# Side-chain replacements in a minibinder against a HigA family antidote protein

Target, an addiction module antidote protein of the HigA family from endosymbiont GvMRE of Glomus versiforme: MKTTNKQEKFVVKPIHPGTILREEILIPRDISPQELADALQVSKEQIKWVCEERADITPDLAARLAFYFGSSVELWLNLQLSYEEELAKAKMETIKKQITPYKAKPESLKHAPTR

Starting minibinder, 68 residues: SMDPIERLLARILENMRKDIRRTERELRRNAGSEQAPAIEEHLRLQKDDLAWMKDVAERIIRPHRAAQ

This is the structural model for those sequences.
Amino acid sequence: MKTTNKQEKFVVKPIHPGTILREEILIPRDISPQELADALQVSKEQIKWVCEERADITPDLAARLAFYFGSSVELWLNLQLSYEEELAKAKMETIKKQITPYKAKPESLKHAPTR
Amino acid sequence: SMDPIERLLARILENMRKDIRRTERELRRNAGSEQAPAIEEHLRLQKDDLAWMKDVAERIIRPHRAAQ
């Protein structure tokens, strides 16, 4: 059985939402991580780690970014979701070697008495 | 057949269009209500985001194609 679309022919390097924040917002506007952290009232470390693609955009950070820059919250949540989807797809070949798919039980077995 | 990075970006844009369609349905259900102005503002932000993200996508794709 062909159980996988193996991963796409290229392993697409996932786009971390921090890439978008850094490259498309902060750099063009000459905003430093410290300036953003102060404006959002979050730690500089949180902003730095997101920009370095080492931390997630949390729901709280997504809301702060959306309000500050005038975007929808969904912009950030969708970028984070897309990143997570690509990570999960990349893990699929390994996971298939570890577990087997759920198999629905026959109706009679669900009601079989215990001994 | 679309390059994998182009498929990824297309999926991001399509998810944003789905959010817009959901909000448009909400606005129709609430037409004339006191909630309608807030829903209209939310929709405006989503449409601005989509336009902006299309520009971002073009900036990513153009150099990638040139490197192929």

The site combines hydrophobic and acidic patches. Binder helix 1 runs from the target's loop residues Val12 and Ile15 along a helical face bearing Glu74, Asn78, Leu79, Ser82, Glu85 and Glu86. On binder helix 2, Asp49 hydrogen-bonds to target Ser72, and Trp52 rests against target Ile20, Glu24, Ile25 and Leu75.

All structures and binding effects here are computed estimates, which only experiments could confirm. Each step modifies the running best, initially the starting design.

## 1. I5V

I5V is predicted to leave binding about the same. Binder Ile5, in helix 1, lies against target Ile15, whereas the shorter valine only grazes target Val12. The lost contact appears to contribute little, and the starting design remains the running best.

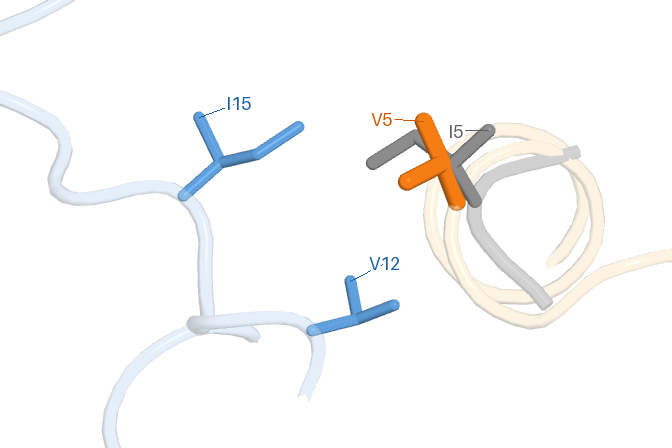
I5V beside target Val12 and Ile15, with the old side chain in gray, the new one in orange and target residues in blue. Each close-up shows one of several predicted models, with close polar atoms joined by dashes; only those that persist from model to model count as bonds in the text.

## 2. L8F

L8F is predicted to strengthen binding. Binder Leu8, in helix 1, contacts target Ile15 and Glu86. Phenylalanine keeps these partners and also reaches target Pro14, Ser82 and Tyr83, while binder Ile60 gains contact with target Ile15. The benefit plausibly comes from engaging more of the surface between the target's loop and helix, which a broad ring can span. This variant becomes the running best.

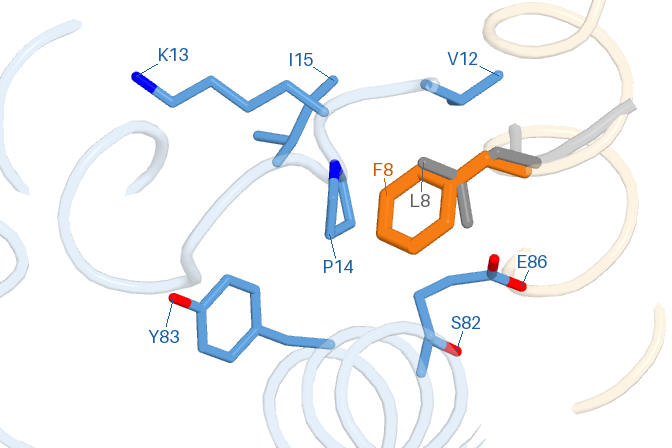
L8F among target Pro14, Ile15, Ser82, Tyr83 and Glu86.

## 3. R11W+M53Q

R11W+M53Q underperforms severely in silico. In the running best, binder Arg11 forms salt bridges with target Glu85 and Glu86, and binder Met53 meets target Leu79. The variant cannot be placed reliably, so its contacts are unknown. Tryptophan adds bulk to helix 1, and glutamine makes a hydrophobic position in helix 2 polar; either could be responsible. Neither replacement is kept.

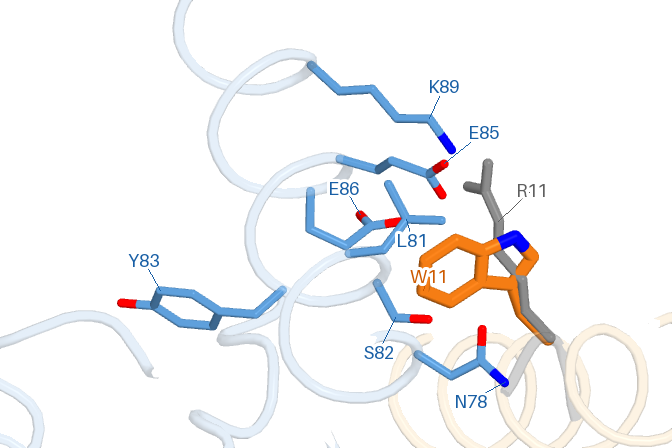
R11W laid onto the earlier design's pose, near target Ser82, Glu85, Glu86 and Lys89.

## 4. L45K+R59Y

The L45K+R59Y variant is predicted to bind far more weakly. Before the change, binder Leu45 touches target Ser72 and binder Arg59 pairs with target Glu24. The replacements add a charge at one point on helix 2 and remove a salt-bridging charge at another. No dependable complex emerges, and this step cannot separate their effects. The running best stands.

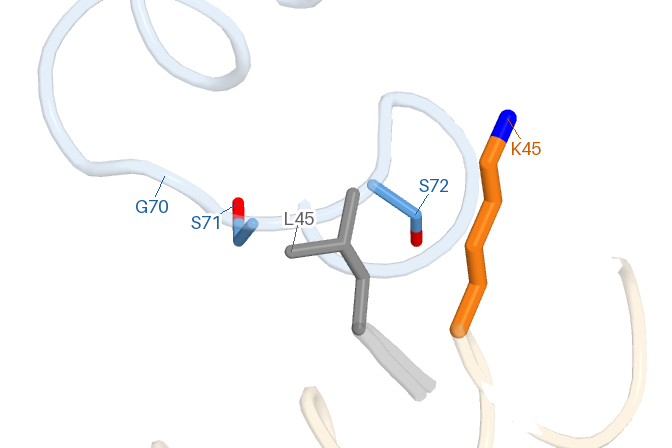
L45K beside target Gly70, Ser71 and Ser72.

## 5. I5V

Repeated with Phe8 in the binder, I5V makes little difference to predicted binding. In this background neither isoleucine nor valine at binder position 5 stays in contact with the target, so trimming the side chain presumably has little to disturb. Ile5 is retained.

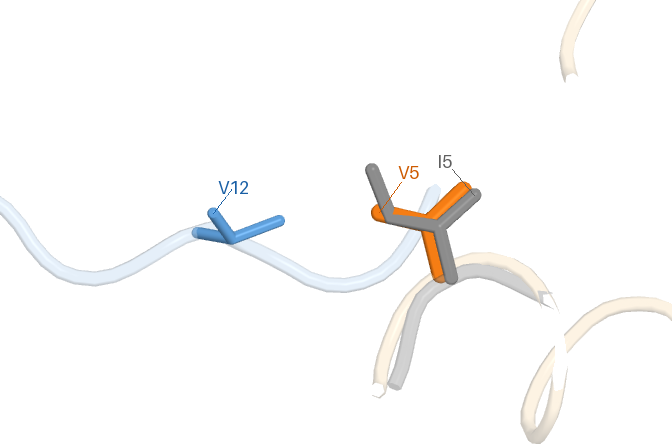
I5V near target Val12.

## 6. L45A

L45A is predicted to impair binding. Binder Leu45 sits against Ser72 in a target loop, and alanine's methyl group scarcely reaches that residue. The position probably needs a side chain long enough to cover the loop, so Leu45 stays.

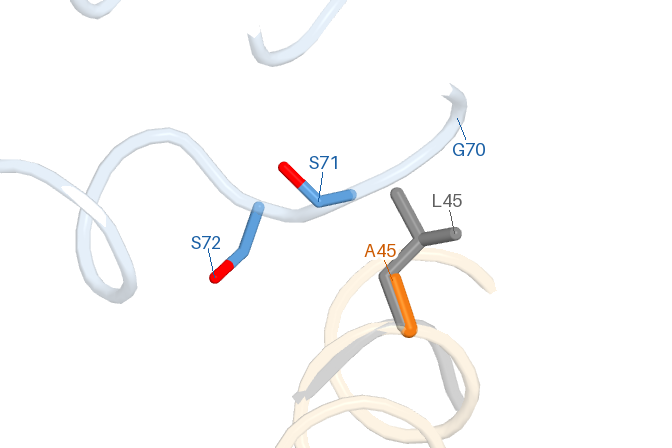
L45A facing target Gly70, Ser71 and Ser72.

## 7. R11Y+D19Q

Together, R11Y+D19Q are predicted to weaken binding. Binder Tyr11 leans on target Glu85 and hydrogen-bonds to it, replacing arginine's salt bridges to Glu85 and Glu86. Binder Gln19 preserves aspartate's contact with target Glu74 and its hydrogen bond to target Asn78, and binder His42 gains packing against Glu74.

The contacts offer no clear explanation, and the cost cannot be assigned to either replacement. Both are dropped.

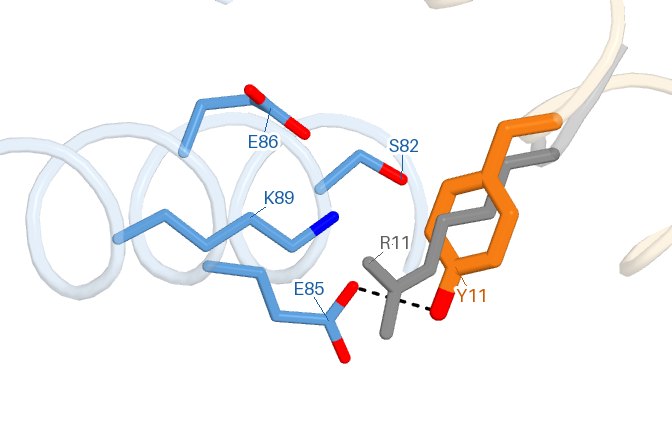
R11Y with target Ser82, Glu85, Glu86 and Lys89.

## 8. R11T

R11T performs on a par with the running best in silico. Binder Thr11 makes no lasting target contact, so the salt bridges to Glu85 and Glu86 disappear, along with arginine's proximity to the positive target Lys89. Attraction and repulsion may have partly cancelled, or the bridges may simply be worth little. Their loss alone is therefore unlikely to explain steps 3 and 7. The binder keeps Arg11.

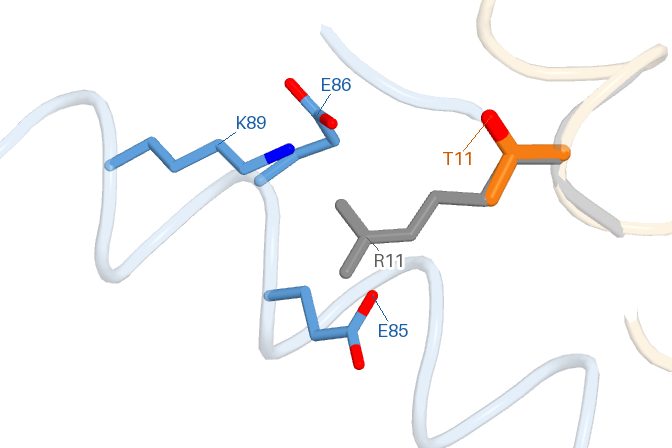
R11T opposite target Glu85, Glu86 and Lys89.

## 9. N15T

Predicted binding is essentially unchanged by N15T. Binder Asn15, in helix 1, brushes target Asn78 and Ser82, while threonine settles more firmly against Asn78. Around target Glu74, binder His42 gains packing and Gln46 a hydrogen bond, but binder Asp19 brings a like charge close. These changes may offset one another, and the replacement is not carried forward.

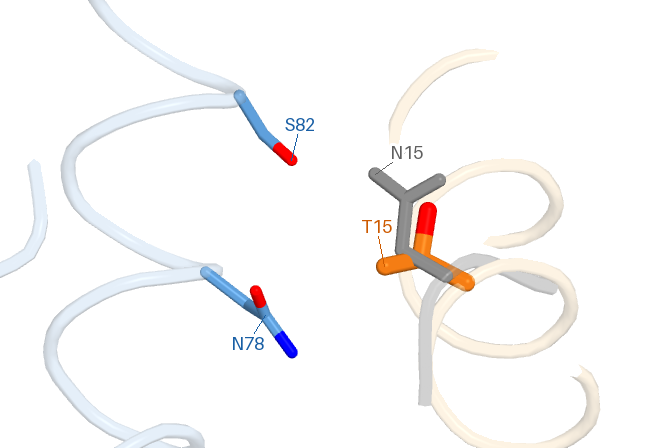
N15T beside target Asn78 and Ser82.

## 10. P4E+F8R

P4E+F8R is predicted to impair binding greatly. Binder Pro4 rests on target Val12, a contact that glutamate gives up. Binder Arg8 still meets target Pro14 and Ile15 and forms a salt bridge with Glu86, but lacks phenylalanine's contacts with Ser82 and Tyr83. Binder Ile60 also loses touch with target Ile15.

The new charge pair apparently cannot make up for the lost packing, though each replacement's share is unknown. The running best is unchanged.

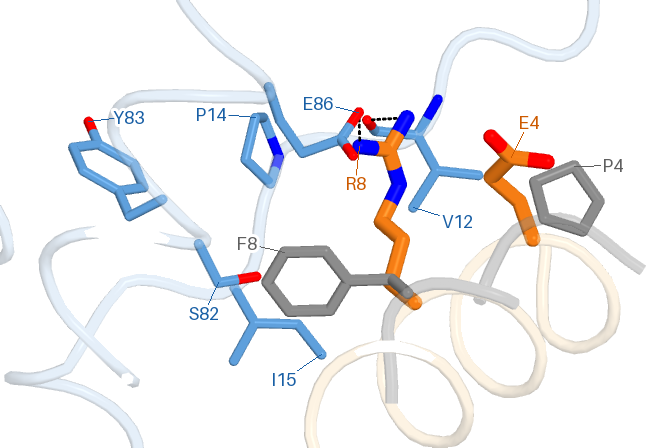
P4E+F8R with target Val12, Pro14, Ile15, Ser82, Tyr83 and Glu86.

## 11. M16Y

With M16Y, the design is predicted to bind more weakly. Binder Met16, in helix 1, only skims target Leu75 and Asn78. Tyrosine presses against both and hydrogen-bonds to the Leu75 backbone, and binder Asn15 gains a hydrogen bond to target Ser82. These added contacts do not explain the decline; crowding by the rigid ring, or the cost of stripping water from its hydroxyl, might. Met16 stays.

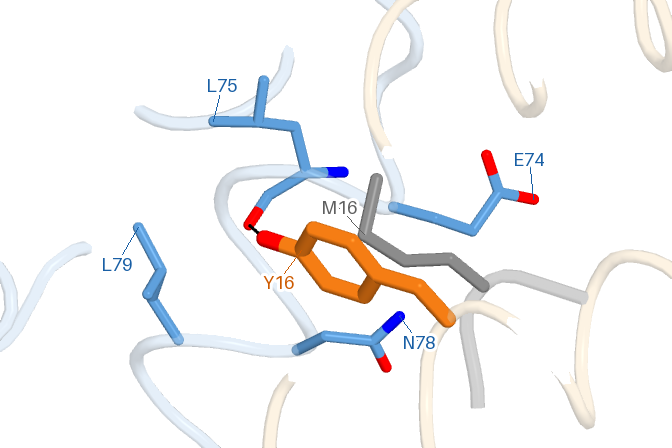
M16Y among target Glu74, Leu75, Asn78 and Leu79.

## 12. Q46L

Q46L is predicted to improve binding. Binder Gln46, in helix 2, makes only glancing contact with target Ser72 and Glu74, while leucine fits against both. Even polar residues offer carbon atoms for packing, and leucine may cover these without the penalty of burying an amide. The running best now carries L8F+Q46L.

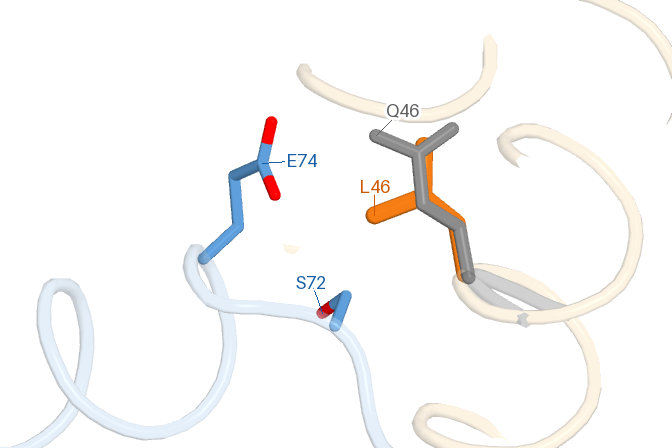
Q46L next to target Ser72 and Glu74.

## 13. D49T

D49T is predicted to weaken binding drastically. Binder Asp49 nestles against target Ser71 and Leu75 and hydrogen-bonds to both the backbone and the side chain of Ser72. With threonine, the model finds no trustworthy binding arrangement. A neutral, branched side chain with less reach probably cannot reproduce the carboxylate's hydrogen bonds, which suggests that Asp49 anchors helix 2. It is retained.

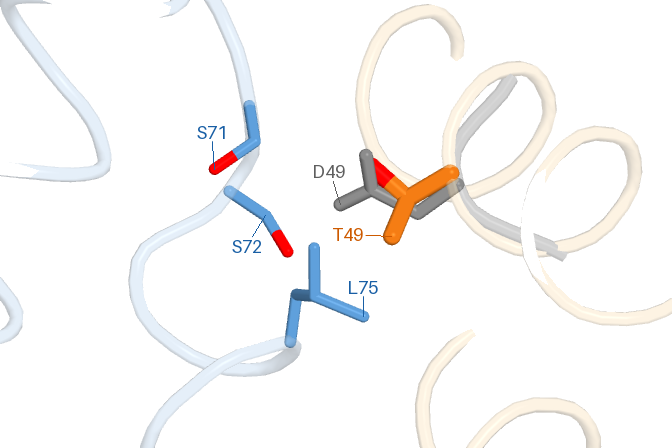
D49T laid onto the earlier design's pose, with target Ser71, Ser72 and Leu75.

## 14. F8Q+K47E

F8Q+K47E outperforms the running best in silico. Binder Gln8 keeps the contacts with target Pro14, Ile15 and Glu86, gives up Tyr83, and adds hydrogen bonds to Ser82 and the Ile15 backbone. Binder position 47, in helix 2, has no persistent target contact as either lysine or glutamate. Elsewhere, binder Arg7 forms a salt bridge with target Glu86 while nearing the like-charged Lys89, and binder Met16 settles onto target Leu75.

Glutamine appears to link the target's loop and helix through hydrogen bonds where phenylalanine used packing. That is a plausible source of the gain, but the charge reversal at position 47 could contribute indirectly. Both replacements enter the running best.

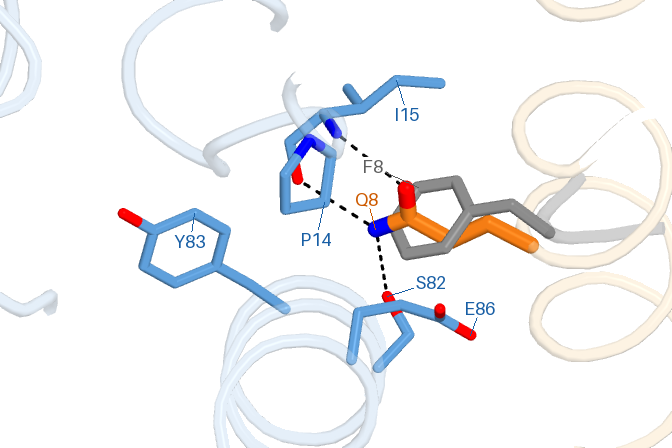
F8Q among target Pro14, Ile15, Ser82, Tyr83 and Glu86.

## 15. M53K

The M53K variant is predicted to bind much more weakly. Binder Met53 lies against target Leu79, and with lysine there the binder's placement becomes uncertain. The side chains are similar in length, so the likely problem is a charge on a hydrophobic surface. A need for nonpolar character would also fit step 3, which includes M53Q. Met53 is kept.

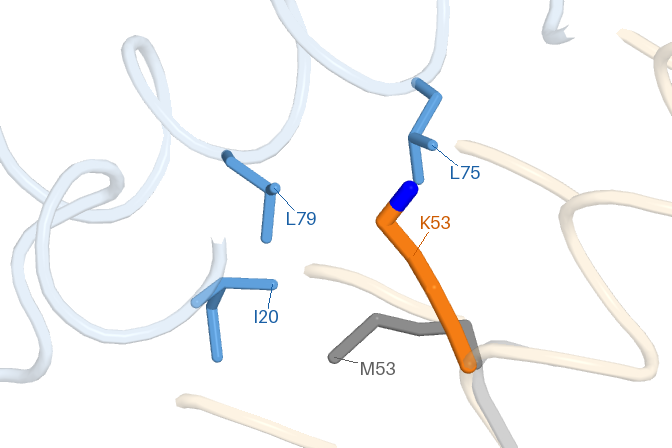
M53K laid onto the earlier design's pose, near target Ile20, Leu75 and Leu79.

## 16. I5L+R11E

I5L+R11E leaves predicted binding roughly level. Binder Ile5 now contacts target Val12 and Ile15, and leucine keeps only Ile15. Binder Glu11 trades arginine's salt bridge with target Glu85 for one with Lys89, while sitting near the negative Glu85 and Glu86. Binder Met16 loses its packing against target Leu75. The mixed charges facing position 11 may explain why either sign is accommodated. Neither replacement is adopted.

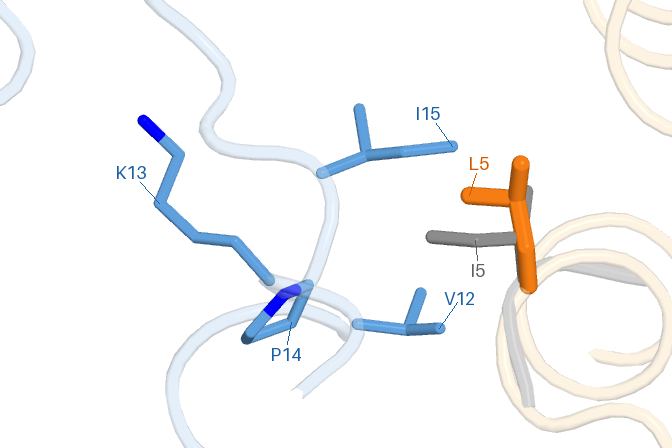
I5L beside target Val12, Lys13, Pro14 and Ile15.

## 17. L45K

On its own, L45K roughly matches the running best in silico. Binder Leu45 now makes only light contact with target Gly70, Ser71 and Ser72, and lysine lies against Ser71. Its long carbon chain may supply the coverage that alanine lacks. This points to R59Y, or the combination, as the trouble in step 4, although the background has since changed. Leu45 remains.

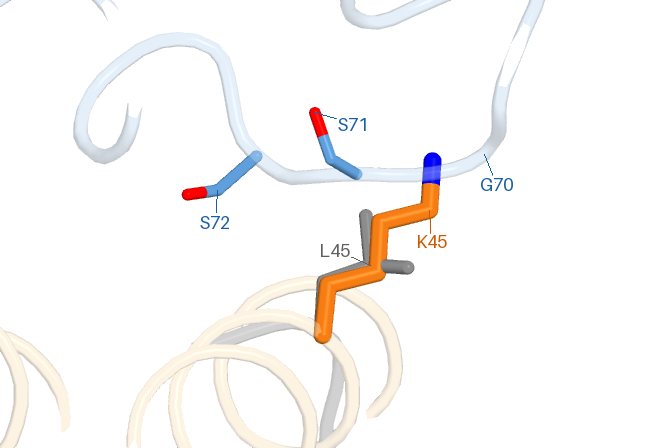
L45K alongside target Gly70, Ser71 and Ser72.

## 18. L45W+D49Y

L45W+D49Y underperforms by a wide margin in silico. Binder Leu45 and Asp49 both face the target loop around Ser72, and the variant yields no credible bound geometry. Losing the aspartate's hydrogen bonds would fit step 13, but the large rings could also crowd the loop. Both replacements are discarded.

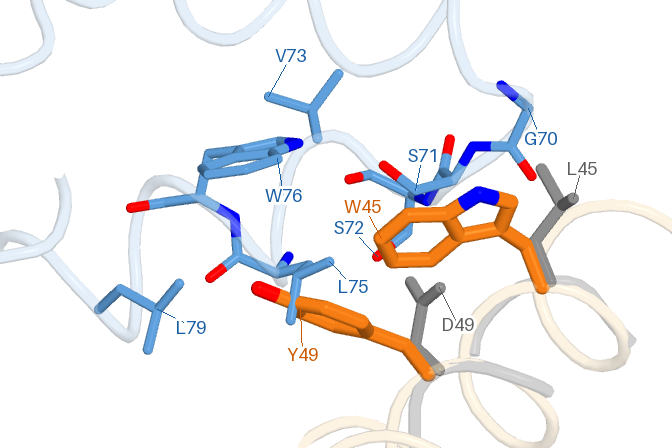
L45W+D49Y laid onto the earlier design's pose, with target Gly70, Ser71, Ser72, Leu75 and their neighbors.

## 19. R11K

R11K has no appreciable effect on predicted binding. Binder Arg11 forms a salt bridge with target Glu85, which lysine hardly reaches despite having the same charge. The bridge again looks dispensable, and the running best stays as it is.

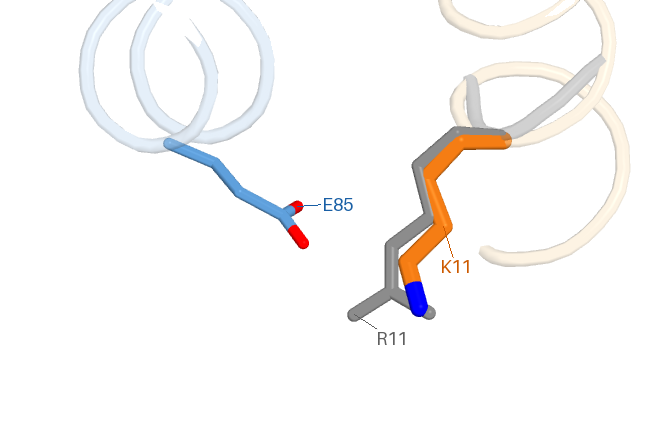
R11K near target Glu85.

## The final design

The overall best is the design from step 14. It differs from the start by L8Q+Q46L+K47E and is predicted to bind far more tightly, with a confidently modelled interface.

Final sequence: SMDPIERQLARILENMRKDIRRTERELRRNAGSEQAPAIEEHLRLLEDDLAWMKDVAERIIRPHRAAQ

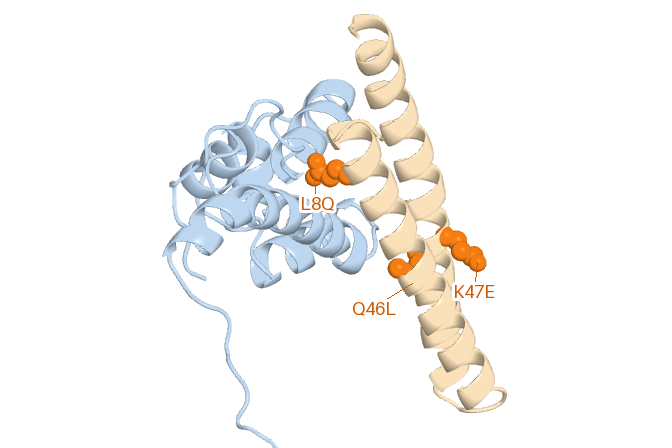
The final complex, with the target in pale blue, the binder in pale orange and side chains that differ from the start as orange spheres.

## What this target wants from a binder

On binder helix 2, the predictions favor Asp49 for hydrogen bonding to target Ser72, a nonpolar Met53 against target Leu79, and leucine over glutamine at position 46. Position 45 appears to need length, with leucine or lysine serving. Binder Trp52 covers a largely hydrophobic patch and Arg59 pairs with target Glu24, though no step isolates their contributions.

On helix 1, the predictions favor a residue at position 8 that engages both the target's Pro14–Ile15 loop and Ser82. Phenylalanine does so by packing, and glutamine, tested only alongside K47E, adds hydrogen bonds. Binder positions 5, 11 and 15 tolerate some variation, and salt bridges from position 11 seem to add little.

The predictions argue against threonine at binder position 49, lysine at 53, alanine at 45 and tyrosine at 16. Aromatic residues at 11, 45, 49 and 59, and arginine at 8, are also suspect, but only from paired replacements. Extra contacts alone do not ensure tighter predicted binding: the favored side chains suit the size and polarity of the target surface they face.